Mutational review of a minibinder against a pyrophosphokinase

The target was 2-amino-4-hydroxy-6-hydroxymethyldihydropteridine pyrophosphokinase from Pseudomonadota.

Target sequence: MNHEVSHTLCYLGLGGNLGHPMALFDEVIDYFRAHSCAKAVRESLRFESAPVDATGPNYVNSVLELMWQGNAEQLLHTCMAIESQLGRVRTTRNAPRPIDVDVLLFGQQTVNTSQLKVPHPRMHLRRFVLDPLLQLNPEIEIPGLGPAKNHLPGTLDQIVKAI

Starting binder sequence: QRPPRFLFFKDLEPEQRRAIRAEYRRMRAEGRDEAEMEPFLAPDGRRYRATLRLSRPGAEKALIQEL

Co-folded model of the target and the binder:
């Protein structure tokens, strides 16, 4: 009997510039490494870029690669759960969230609902996504858009530096 | 301990789906990155709350969780 347990190679985008984003990223990684539905967790190098408002801290971004047991919506809910856990100490409800955990790719699947869009519809336009993604998997394909590496040249005017 | 119950957007009644889409439009117009909707009663007889999020890359994300 085939008791197939489906795992899907997924990519998540991590981003933040408030509080201690490097420590928050470590907590996200620890969360997924301890999660029963996730395995083979790898993080890219971390990258920073200057904020649009020169008075703010730099943004930090990375990409997390993992094998996920479940569907894309369950992964989304898990991403939102860790965002909530790490945002629990916010003093106001309108305060900016200290970390975003976004689903970028879910295998070669396409999901297009008001709840979730995968591939992330703008990932190919954002160097802070492309640099970490390509560092992990230089040959990664974006469903419907071809190799991610082919999109990098159009983003090079965005200043992004590895940490 | 039993796992939390969740709903997916596709499983919501049309009225609730419309309310969620309208709230995203307000969130974008007002520059908010998160909102909690009023609780609602689902067809399964249980109460849920939708938490809506906009990430900095602009992704719409929703968690629809039993209260």
């Amino acid at each position: 009997m085939n008791h197939e347990v489906s795992h899907t190679l997924c990519y998540l985008g991590l981003g933040g510039n408030l509080g201690h984003p490097m420590a928050l990223f470590d907590e996200v990684i620890d969360y997924f490494r301890a999660h029963s539905c996730a395995k083979a967790v790898r993080e890219s190098l971390r990258f920073e870029s200057a904020p649009v408002d020169a008075t703010g801290p730099n943004y930090v971004n990375s990409v997390l690669e993992l094998m996920w047991q479940g569907n894309a919506e369950q992964l989304l809910h898990t991403c939102m759960a860790i965002e909530s856990q790490l945002g629990r100490v916010r003093t106001t409800r309108n305060a900016p969230r200290p970390i975003d955990v976004d689903v970028l790719l879910f295998g070669q699947q396409t999901v297009n609902t008001s709840q979730l869009k995968v591939p992330h519809p703008r990932m190919h336009l954002r160097r802070f996504v492309l640099d970490p993604l390509l560092q992990l998997n230089p040959e990664i394909e974006i469903p419907g858009l071809g190799p991610a590496k082919n999109h990098l040249p159009g983003t090079l005017d965005q200043i992004v530096k590895a940490i | 301990q039993r796992p939390p119950r969740f709903l997916f957007f596709k499983d919501l009644e049309p009225e609730q789906r419309r309310a969620i889409r309208a709230e995203y439009r307000r969130m974008r117009a007002e520059g908010r990155d998160e909102a909690e909707m009023e609780p609602f009663l689902a067809p399964d007889g249980r109460r849920y709350r939708a938490t809506l999020r906009l990430s900095r890359p602009g992704a719409e994300k929703a968690l629809i969780q039993e209260l």

All structures and binding effects described here are computed estimates that experiments would have to confirm.

Trial 1 changed the binder's loop residue arginine 56 to lysine. The starting design, which served as the first template, had no reliable pose, so Arg56 had no assignable contacts. With this mutation, the binder was expected to bind less tightly. The variant also lacked a credible placement, leaving the result unexplained.

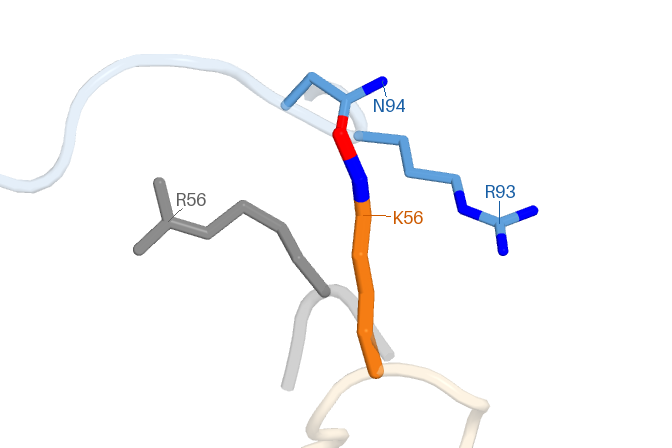
Arginine 56 to lysine near target Arg93 and Asn94, with the old binder laid onto the new pose, the old side chain gray, the new one orange and target residues blue. These views use one predicted model apiece and draw its polar contacts as dashes; the text counts only contacts that most of the models share.

Trial 2 changed tyrosine 24 to phenylalanine in the binder's first helix, where contacts were likewise undefined. This variant was predicted to be a stronger binder and became the template. It adopted a defined pose, with Phe24 against target Ser114. Removing the hydroxyl may have let the ring settle there without burying a polar group.

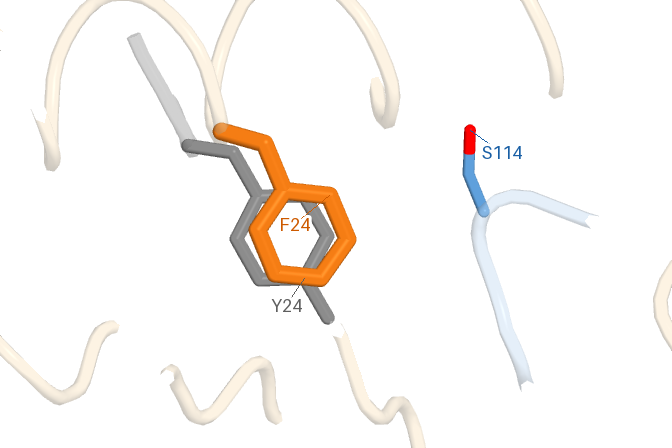
Tyrosine 24 to phenylalanine, with target Ser114.

Trial 3 changed glutamate 34 to arginine in the binder's first strand. Glu34 formed a salt bridge with target Arg97. Compared with the template, the mutant showed a large loss of predicted affinity, and it was dropped. Its placement became uncertain, probably because the charge reversal turned attraction to Arg97 into repulsion.

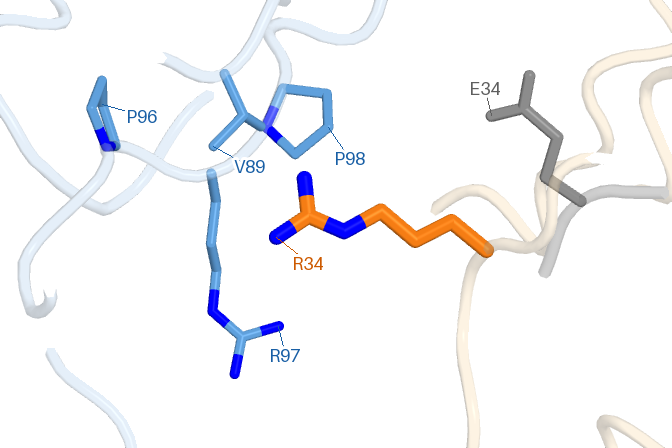
Glutamate 34 to arginine, with target Val89, Pro96, Arg97 and Pro98.

Trial 4 changed proline 57 to lysine in a binder loop that grazed target His120, Arg122 and Arg126. The mutation appeared highly detrimental to predicted binding and was not kept. No dependable pose emerged. Lysine would bring positive charge toward the target's arginines, and losing proline may also have loosened the turn into the next strand.

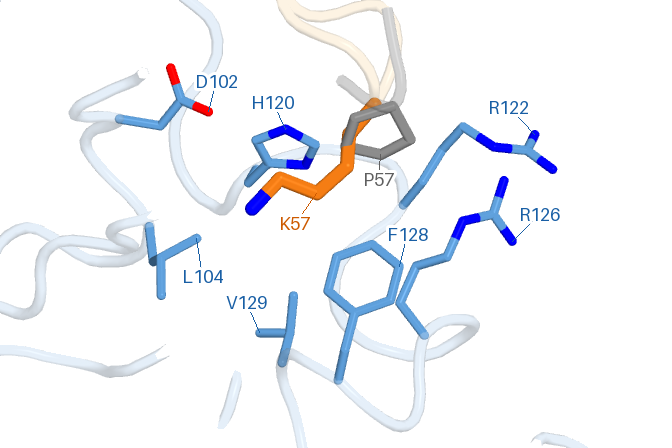
Proline 57 to lysine, overlaid on the earlier pose, with target His120, Arg122, Arg126 and Phe128.

Trial 5 changed phenylalanine 6 to tyrosine, a binder loop position that rested on target His77. With tyrosine there, the binder was expected to bind less tightly, so Phe6 stayed. Tyr6 still lay against His77, and the contacts did not explain the difference. The added hydroxyl may have given up water without gaining a partner.

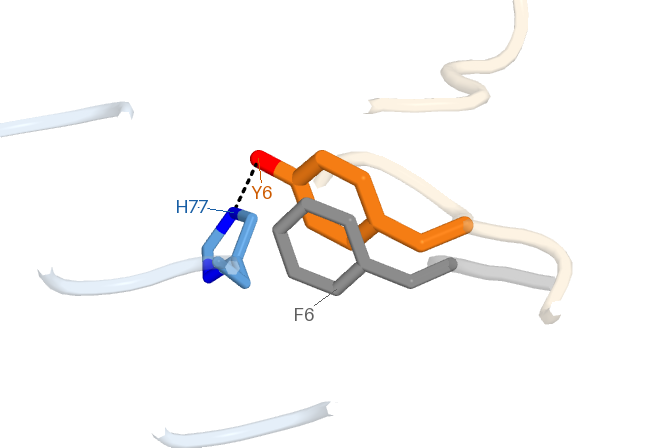
Phenylalanine 6 to tyrosine, with target His77.

Trial 6 changed leucine 63 to phenylalanine in the binder's fourth strand. Leu63 packed against His77 and Met80 on a target helix. The variant was modelled as a much weaker binder than the template and was set aside. It could not be placed reliably, which suggested too little room for a rigid aromatic ring against that helix.

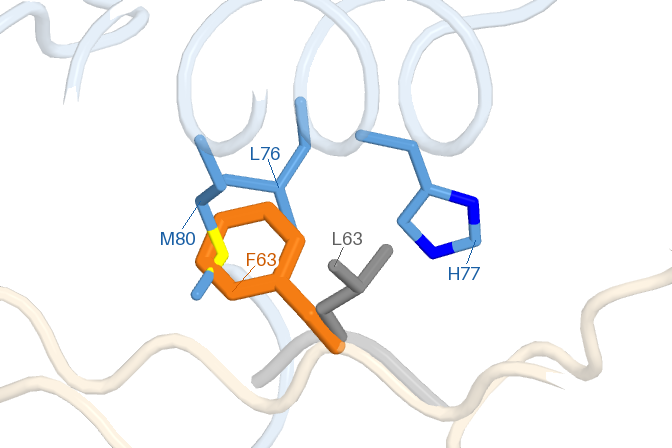
Leucine 63 to phenylalanine, overlaid on the earlier pose, with target Leu76, His77 and Met80.

Trial 7 changed alanine 59 to valine and glutamate 60 to glutamine, both in the binder's fourth strand. Ala59 lightly touched target His120, and Glu60 skirted target Ser114 through Lys117. Against the template, the pair showed a steep loss of computed affinity and was discarded. The pose became uncertain. Neutralizing Glu60 may have removed a loose attraction to Lys117, although neither mutation was tested alone.

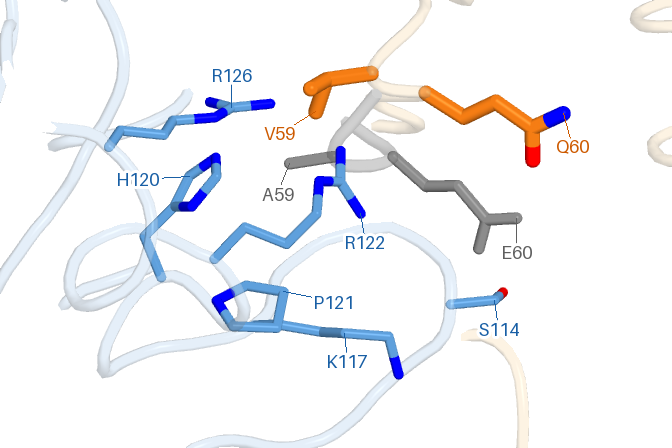
Alanine 59 to valine and glutamate 60 to glutamine, with target Ser114, Lys117 and His120.

Trial 8 changed arginine 53 to isoleucine in the binder's third strand and proline 57 to glutamine. Arg53 formed a salt bridge with target Glu83, hydrogen-bonded to Ser84 and the Met80 backbone, and leaned on Met80 and the like-charged Arg97. Pro57 grazed target His120, Arg122 and Arg126. The combination appeared very damaging to predicted binding and was dropped. No trustworthy pose remained. Isoleucine cannot reproduce arginine's polar network, but the missing proline could also have mattered.

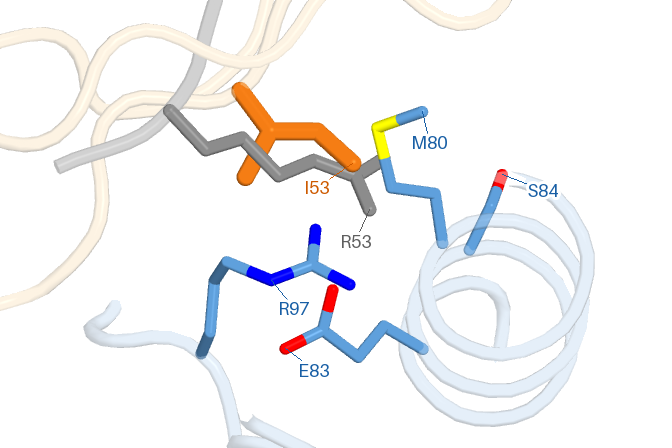
Arginine 53 to isoleucine, with target Met80, Glu83, Ser84 and Arg97.

Trial 9 changed the binder's glutamate 34 to asparagine, alanine 59 to valine and leucine 63 to tyrosine. The old residues had, respectively, paired with target Arg97, brushed His120, and rested on His77 and Met80. With these mutations, the binder was expected to bind far less tightly, and the template stood. The variant had no settled placement. Removing the charge at 34 and adding a ring at 63 both echoed earlier losses, so either could have contributed.

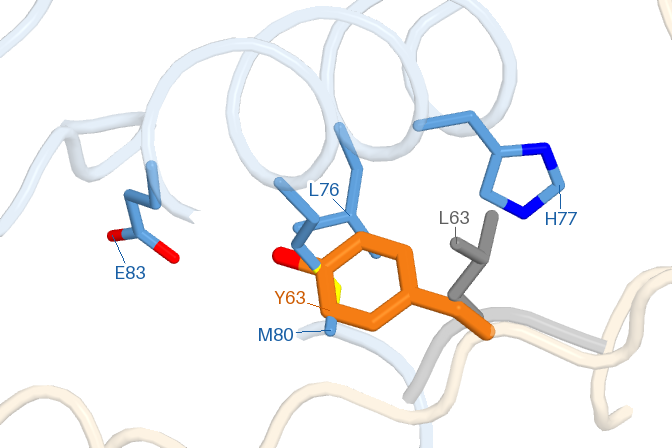
Leucine 63 to tyrosine, overlaid on the earlier pose, with target Leu76, His77, Met80 and Glu83.

Trial 10 changed the binder's phenylalanine 6 to tyrosine, serine 55 to aspartate and glutamate 60 to aspartate. Phe6 lay on target His77, Ser55 in the third strand hydrogen-bonded to target Asp102, and Glu60 skirted target Ser114 through Lys117. This variant was predicted to be a much weaker binder and was not kept. Its pose was unreliable. Tyr6 had already been unfavorable alone, and Asp55 probably added repulsion by facing another carboxylate.

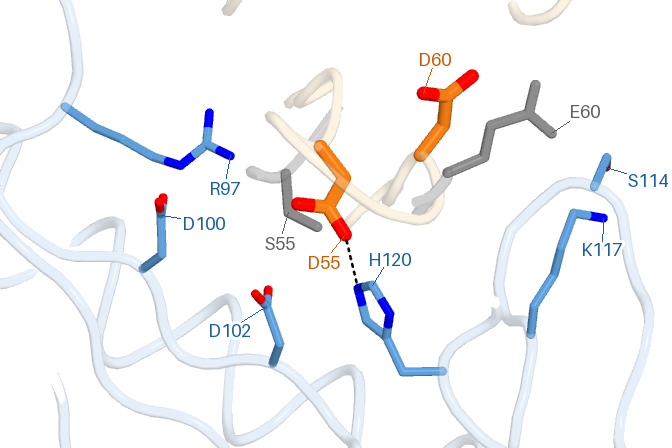
Serine 55 to aspartate and glutamate 60 to aspartate, with target Asp100, Asp102 and Lys117.

Trial 11 changed threonine 51 to tyrosine in the binder's third strand and glutamate 60 to leucine. Thr51 just reached target Met80, while Glu60 had only glancing contact with target Ser114 through Lys117. Relative to the template, the mutant showed a loss of predicted affinity and was set aside. With no dependable pose, the cause stayed open, though crowding near Met80 or a greasy side chain beside a polar patch was plausible.

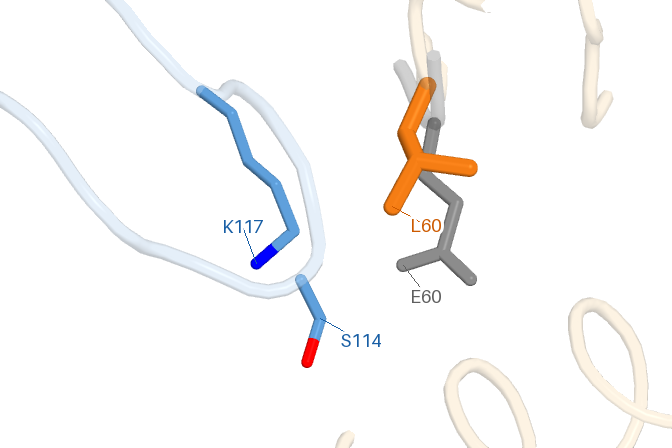
Glutamate 60 to leucine, with target Ser114 and Lys117.

Trial 12 changed the binder's phenylalanine 8 to histidine, phenylalanine 9 to histidine and alanine 59 to valine. In their loop, Phe8 packed on target Glu73 and His77, while Phe9 covered target Thr113, Ser114 and Gln115 and made a backbone hydrogen bond to Gln115. Ala59 brushed target His120. The set appeared highly beneficial to predicted binding and gave the new template.

His8 now hydrogen-bonded to target Glu73. His9 lay on target Thr113 and Ser114 and hydrogen-bonded to the latter's side chain and backbone, while Val59 packed on target Asp102 and His120. Binder Ile20 and Arg53 gained packing on target Ser114 and Glu83, respectively, although binder Ala62 lost a backbone hydrogen bond to target Gln115. Polar rings probably suited this polar surface, and valine may have filled spare room, but no single mutation could take the credit. Valine's earlier failures may have reflected its companion mutations.

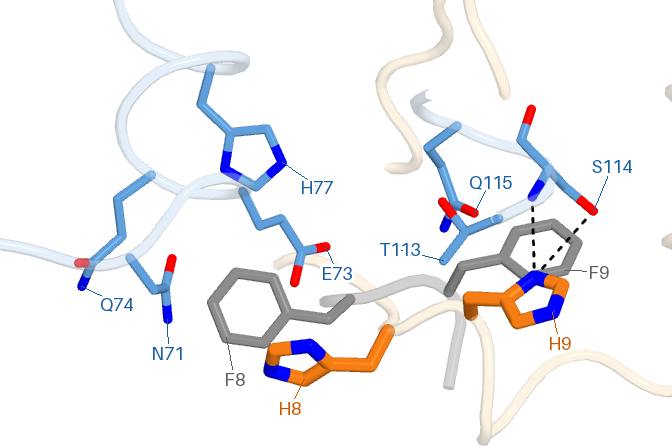
Phenylalanine 9 to histidine and phenylalanine 8 to histidine, with target Glu73, His77, Thr113, Ser114 and Gln115.

Trial 13 changed the binder's arginine 53 to tyrosine, arginine 56 to leucine and lysine 61 to tyrosine. Arg53 engaged target Met80, Glu83, Ser84 and Arg97. Arg56 lay on target Tyr59 and made a backbone hydrogen bond to Asp100. Lys61, in the fourth strand, formed salt bridges with target Glu83 and Asp102, hydrogen-bonded to the Val101 backbone and packed on Leu76 and Met80. With these mutations, the binder was expected to bind far less tightly, and they were discarded. The pose became doubtful, most likely because so much positive charge was stripped from opposite an acidic patch.

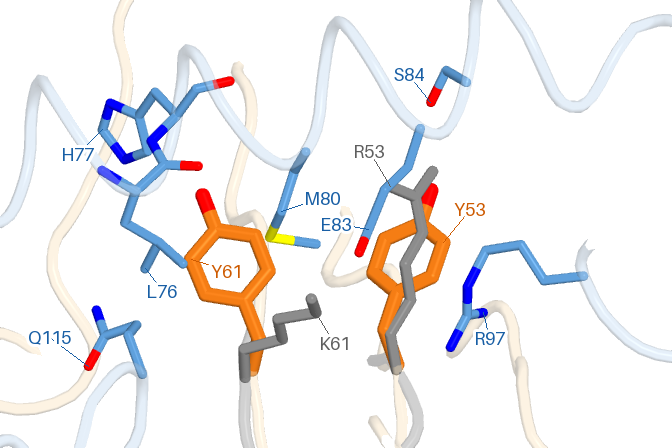
Lysine 61 to tyrosine and arginine 53 to tyrosine, overlaid on the earlier pose, with target Leu76, Met80, Glu83 and Ser84.

Trial 14 changed the binder's histidine 8 to phenylalanine and glycine 58 to proline. His8 hydrogen-bonded to target Glu73, and the backbone of Gly58, in the fourth strand, bonded to target Arg122. The variant was modelled as a weaker binder than the template and was dropped. Phe8 again packed on target Glu73 and His77, while Pro58 only grazed Arg122. Binder Val59 gained target Lys117 and Pro121, but binder His9, Ile20 and Ser55 all lost contacts. The missing hydrogen bonds, or a backbone constrained by proline, could explain the decline.

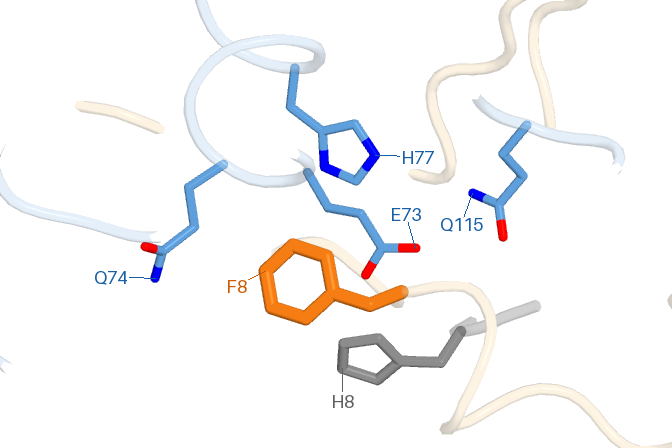
Histidine 8 to phenylalanine, with target Glu73, Gln74, His77 and Gln115.

Trial 15 changed the binder's leucine 63 to aspartate, where the leucine still rested on target His77 and Met80. Compared with the template, the mutant showed a large loss of computed affinity and was not kept. It had no reliable placement. Pressing a carboxylate against methionine would be costly, and the position seemed to reject charge as well as bulk.

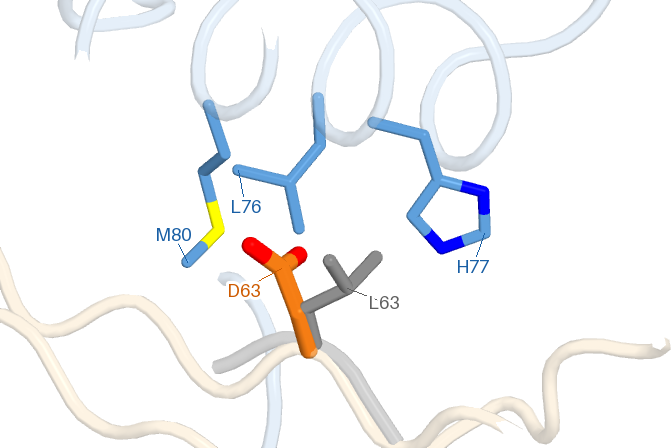
Leucine 63 to aspartate, overlaid on the earlier pose, with target Leu76, His77 and Met80.

Trial 16 changed arginine 21 to glutamate in the binder's first helix, where Arg21 had no lasting contact with the target. The mutation appeared beneficial to predicted binding and entered the template. Glu21 made no steady contact either, and binder His9 lost its hydrogen bond to the target's Ser114 backbone, so the contacts did not account for the gain. Easing repulsion within this arginine-rich helix was one possibility.

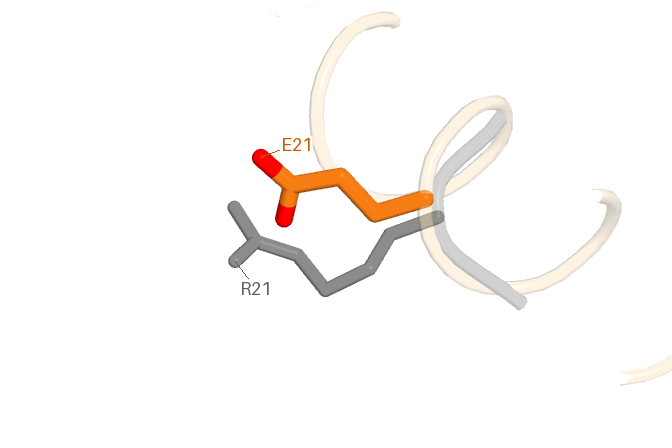
Arginine 21 to glutamate, with no target residue near enough to draw.

Trial 17 changed the binder's arginine 17 to lysine and leucine 63 to alanine. Arg17, in the first helix, brushed target Ser114, and Leu63 lay against target His77 and Met80. With both mutations, the binder was expected to bind more tightly, and it became the template. Lys17 still brushed Ser114, while Ala63 kept only Met80. Binder His8 lost its hydrogen bond to target Glu73, and binder Pro57 lost its backbone bond to target Arg126. Nothing in these contacts explained the gain, though a small nonpolar residue at 63 may have let the strand sit more comfortably.

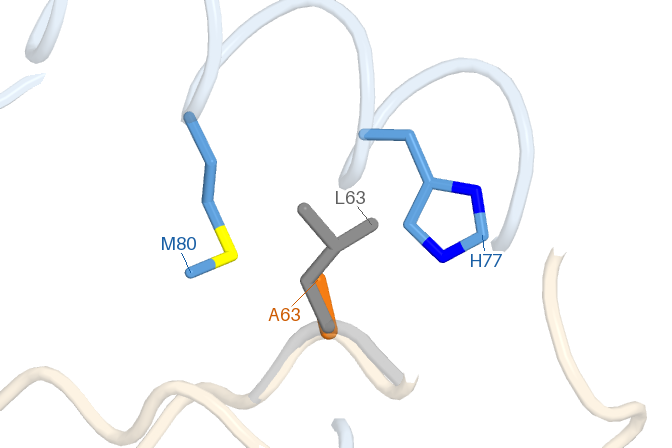
Leucine 63 to alanine, with target His77 and Met80.

Trial 18 changed the binder's glutamate 21 to isoleucine. In the current template, Glu21 just reached target Ser114. The variant was predicted to be a much weaker binder and was set aside. Its pose was uncertain, which such a marginal contact could hardly explain. Since arginine and glutamate had both supported a pose, this helix position may have needed a long polar side chain.

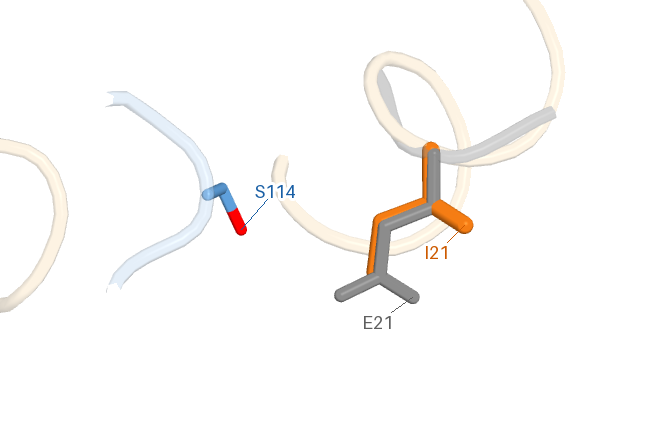
Glutamate 21 to isoleucine, overlaid on the earlier pose, with target Ser114.

Trial 19 changed the binder's lysine 17 to arginine and valine 59 to glutamate. Lys17 grazed target Ser114, and Val59 packed on target Asp102 and His120. Against the template, the pair showed a steep loss of predicted affinity and was discarded. Arg17 grazed Ser114 as before, while Glu59 traded packing for a hydrogen bond to His120, and binder Arg56 lost its backbone bond to target Asp100. Because earlier templates had tolerated Arg17, an acid placed near Asp102 was the likelier cause.

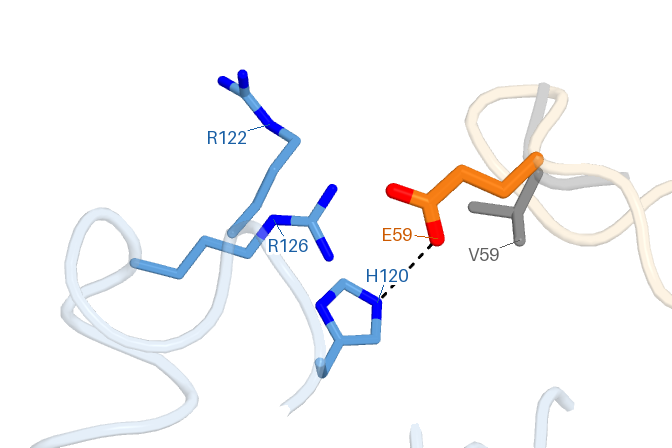
Valine 59 to glutamate, with the old binder laid onto the new pose, beside target His120, Arg122 and Arg126.

The best design came from trial 17 and carried His8, His9, Lys17, Glu21, Phe24, Val59 and Ala63. It was predicted to bind far better than the starting design, with a confidently modelled interface.

Final binder sequence: QRPPRFLHHKDLEPEQKRAIEAEFRRMRAEGRDEAEMEPFLAPDGRRYRATLRLSRPGVEKAAIQEL

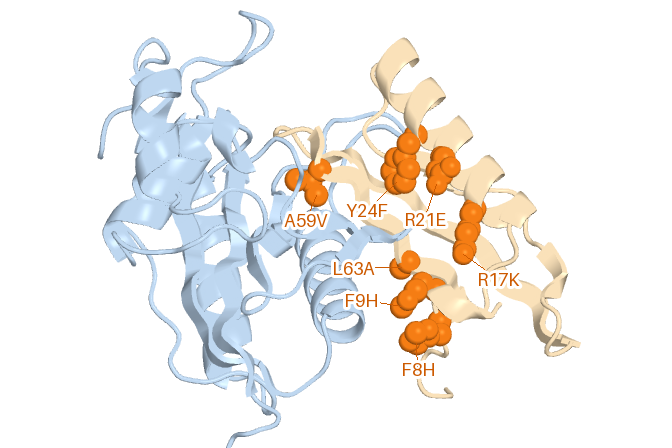
The whole final complex, with the target pale blue, the binder pale orange and side chains that differ from the start as orange spheres.

For this target, the predictions favored complementary charge around the binder's third and fourth strands. Binder Arg53 and Lys61 supplied long positive side chains for target Glu83 and, through Lys61, Asp102, although they were only ever replaced alongside other residues. Binder Ser55 offered Asp102 a small neutral hydrogen-bond partner. Acids belonged at binder positions 33 and 34, facing target Arg97, with Asp33 also reaching Arg90. Backbone hydrogen bonds from binder Leu54, Arg56, Gly58 and Ala62 to target Arg97, Asp100, His120 and Gln115, respectively, completed this core.

Around it, the models preferred compact nonpolar binder residues: Pro57 on target Phe128, Val59 on Asp102 and His120, and Ala63 on Met80. They also favored phenylalanine over tyrosine at binder positions 6 and 24, a polar residue at 21, and histidines at 8 and 9, with His9 ending up hydrogen-bonded to target Glu73. The predictions argued against positive charge at binder positions 34 and 57, aromatic rings or acids at 63 and, less certainly, acids at 55 and 59 or any replacement of Gly58 or Glu60.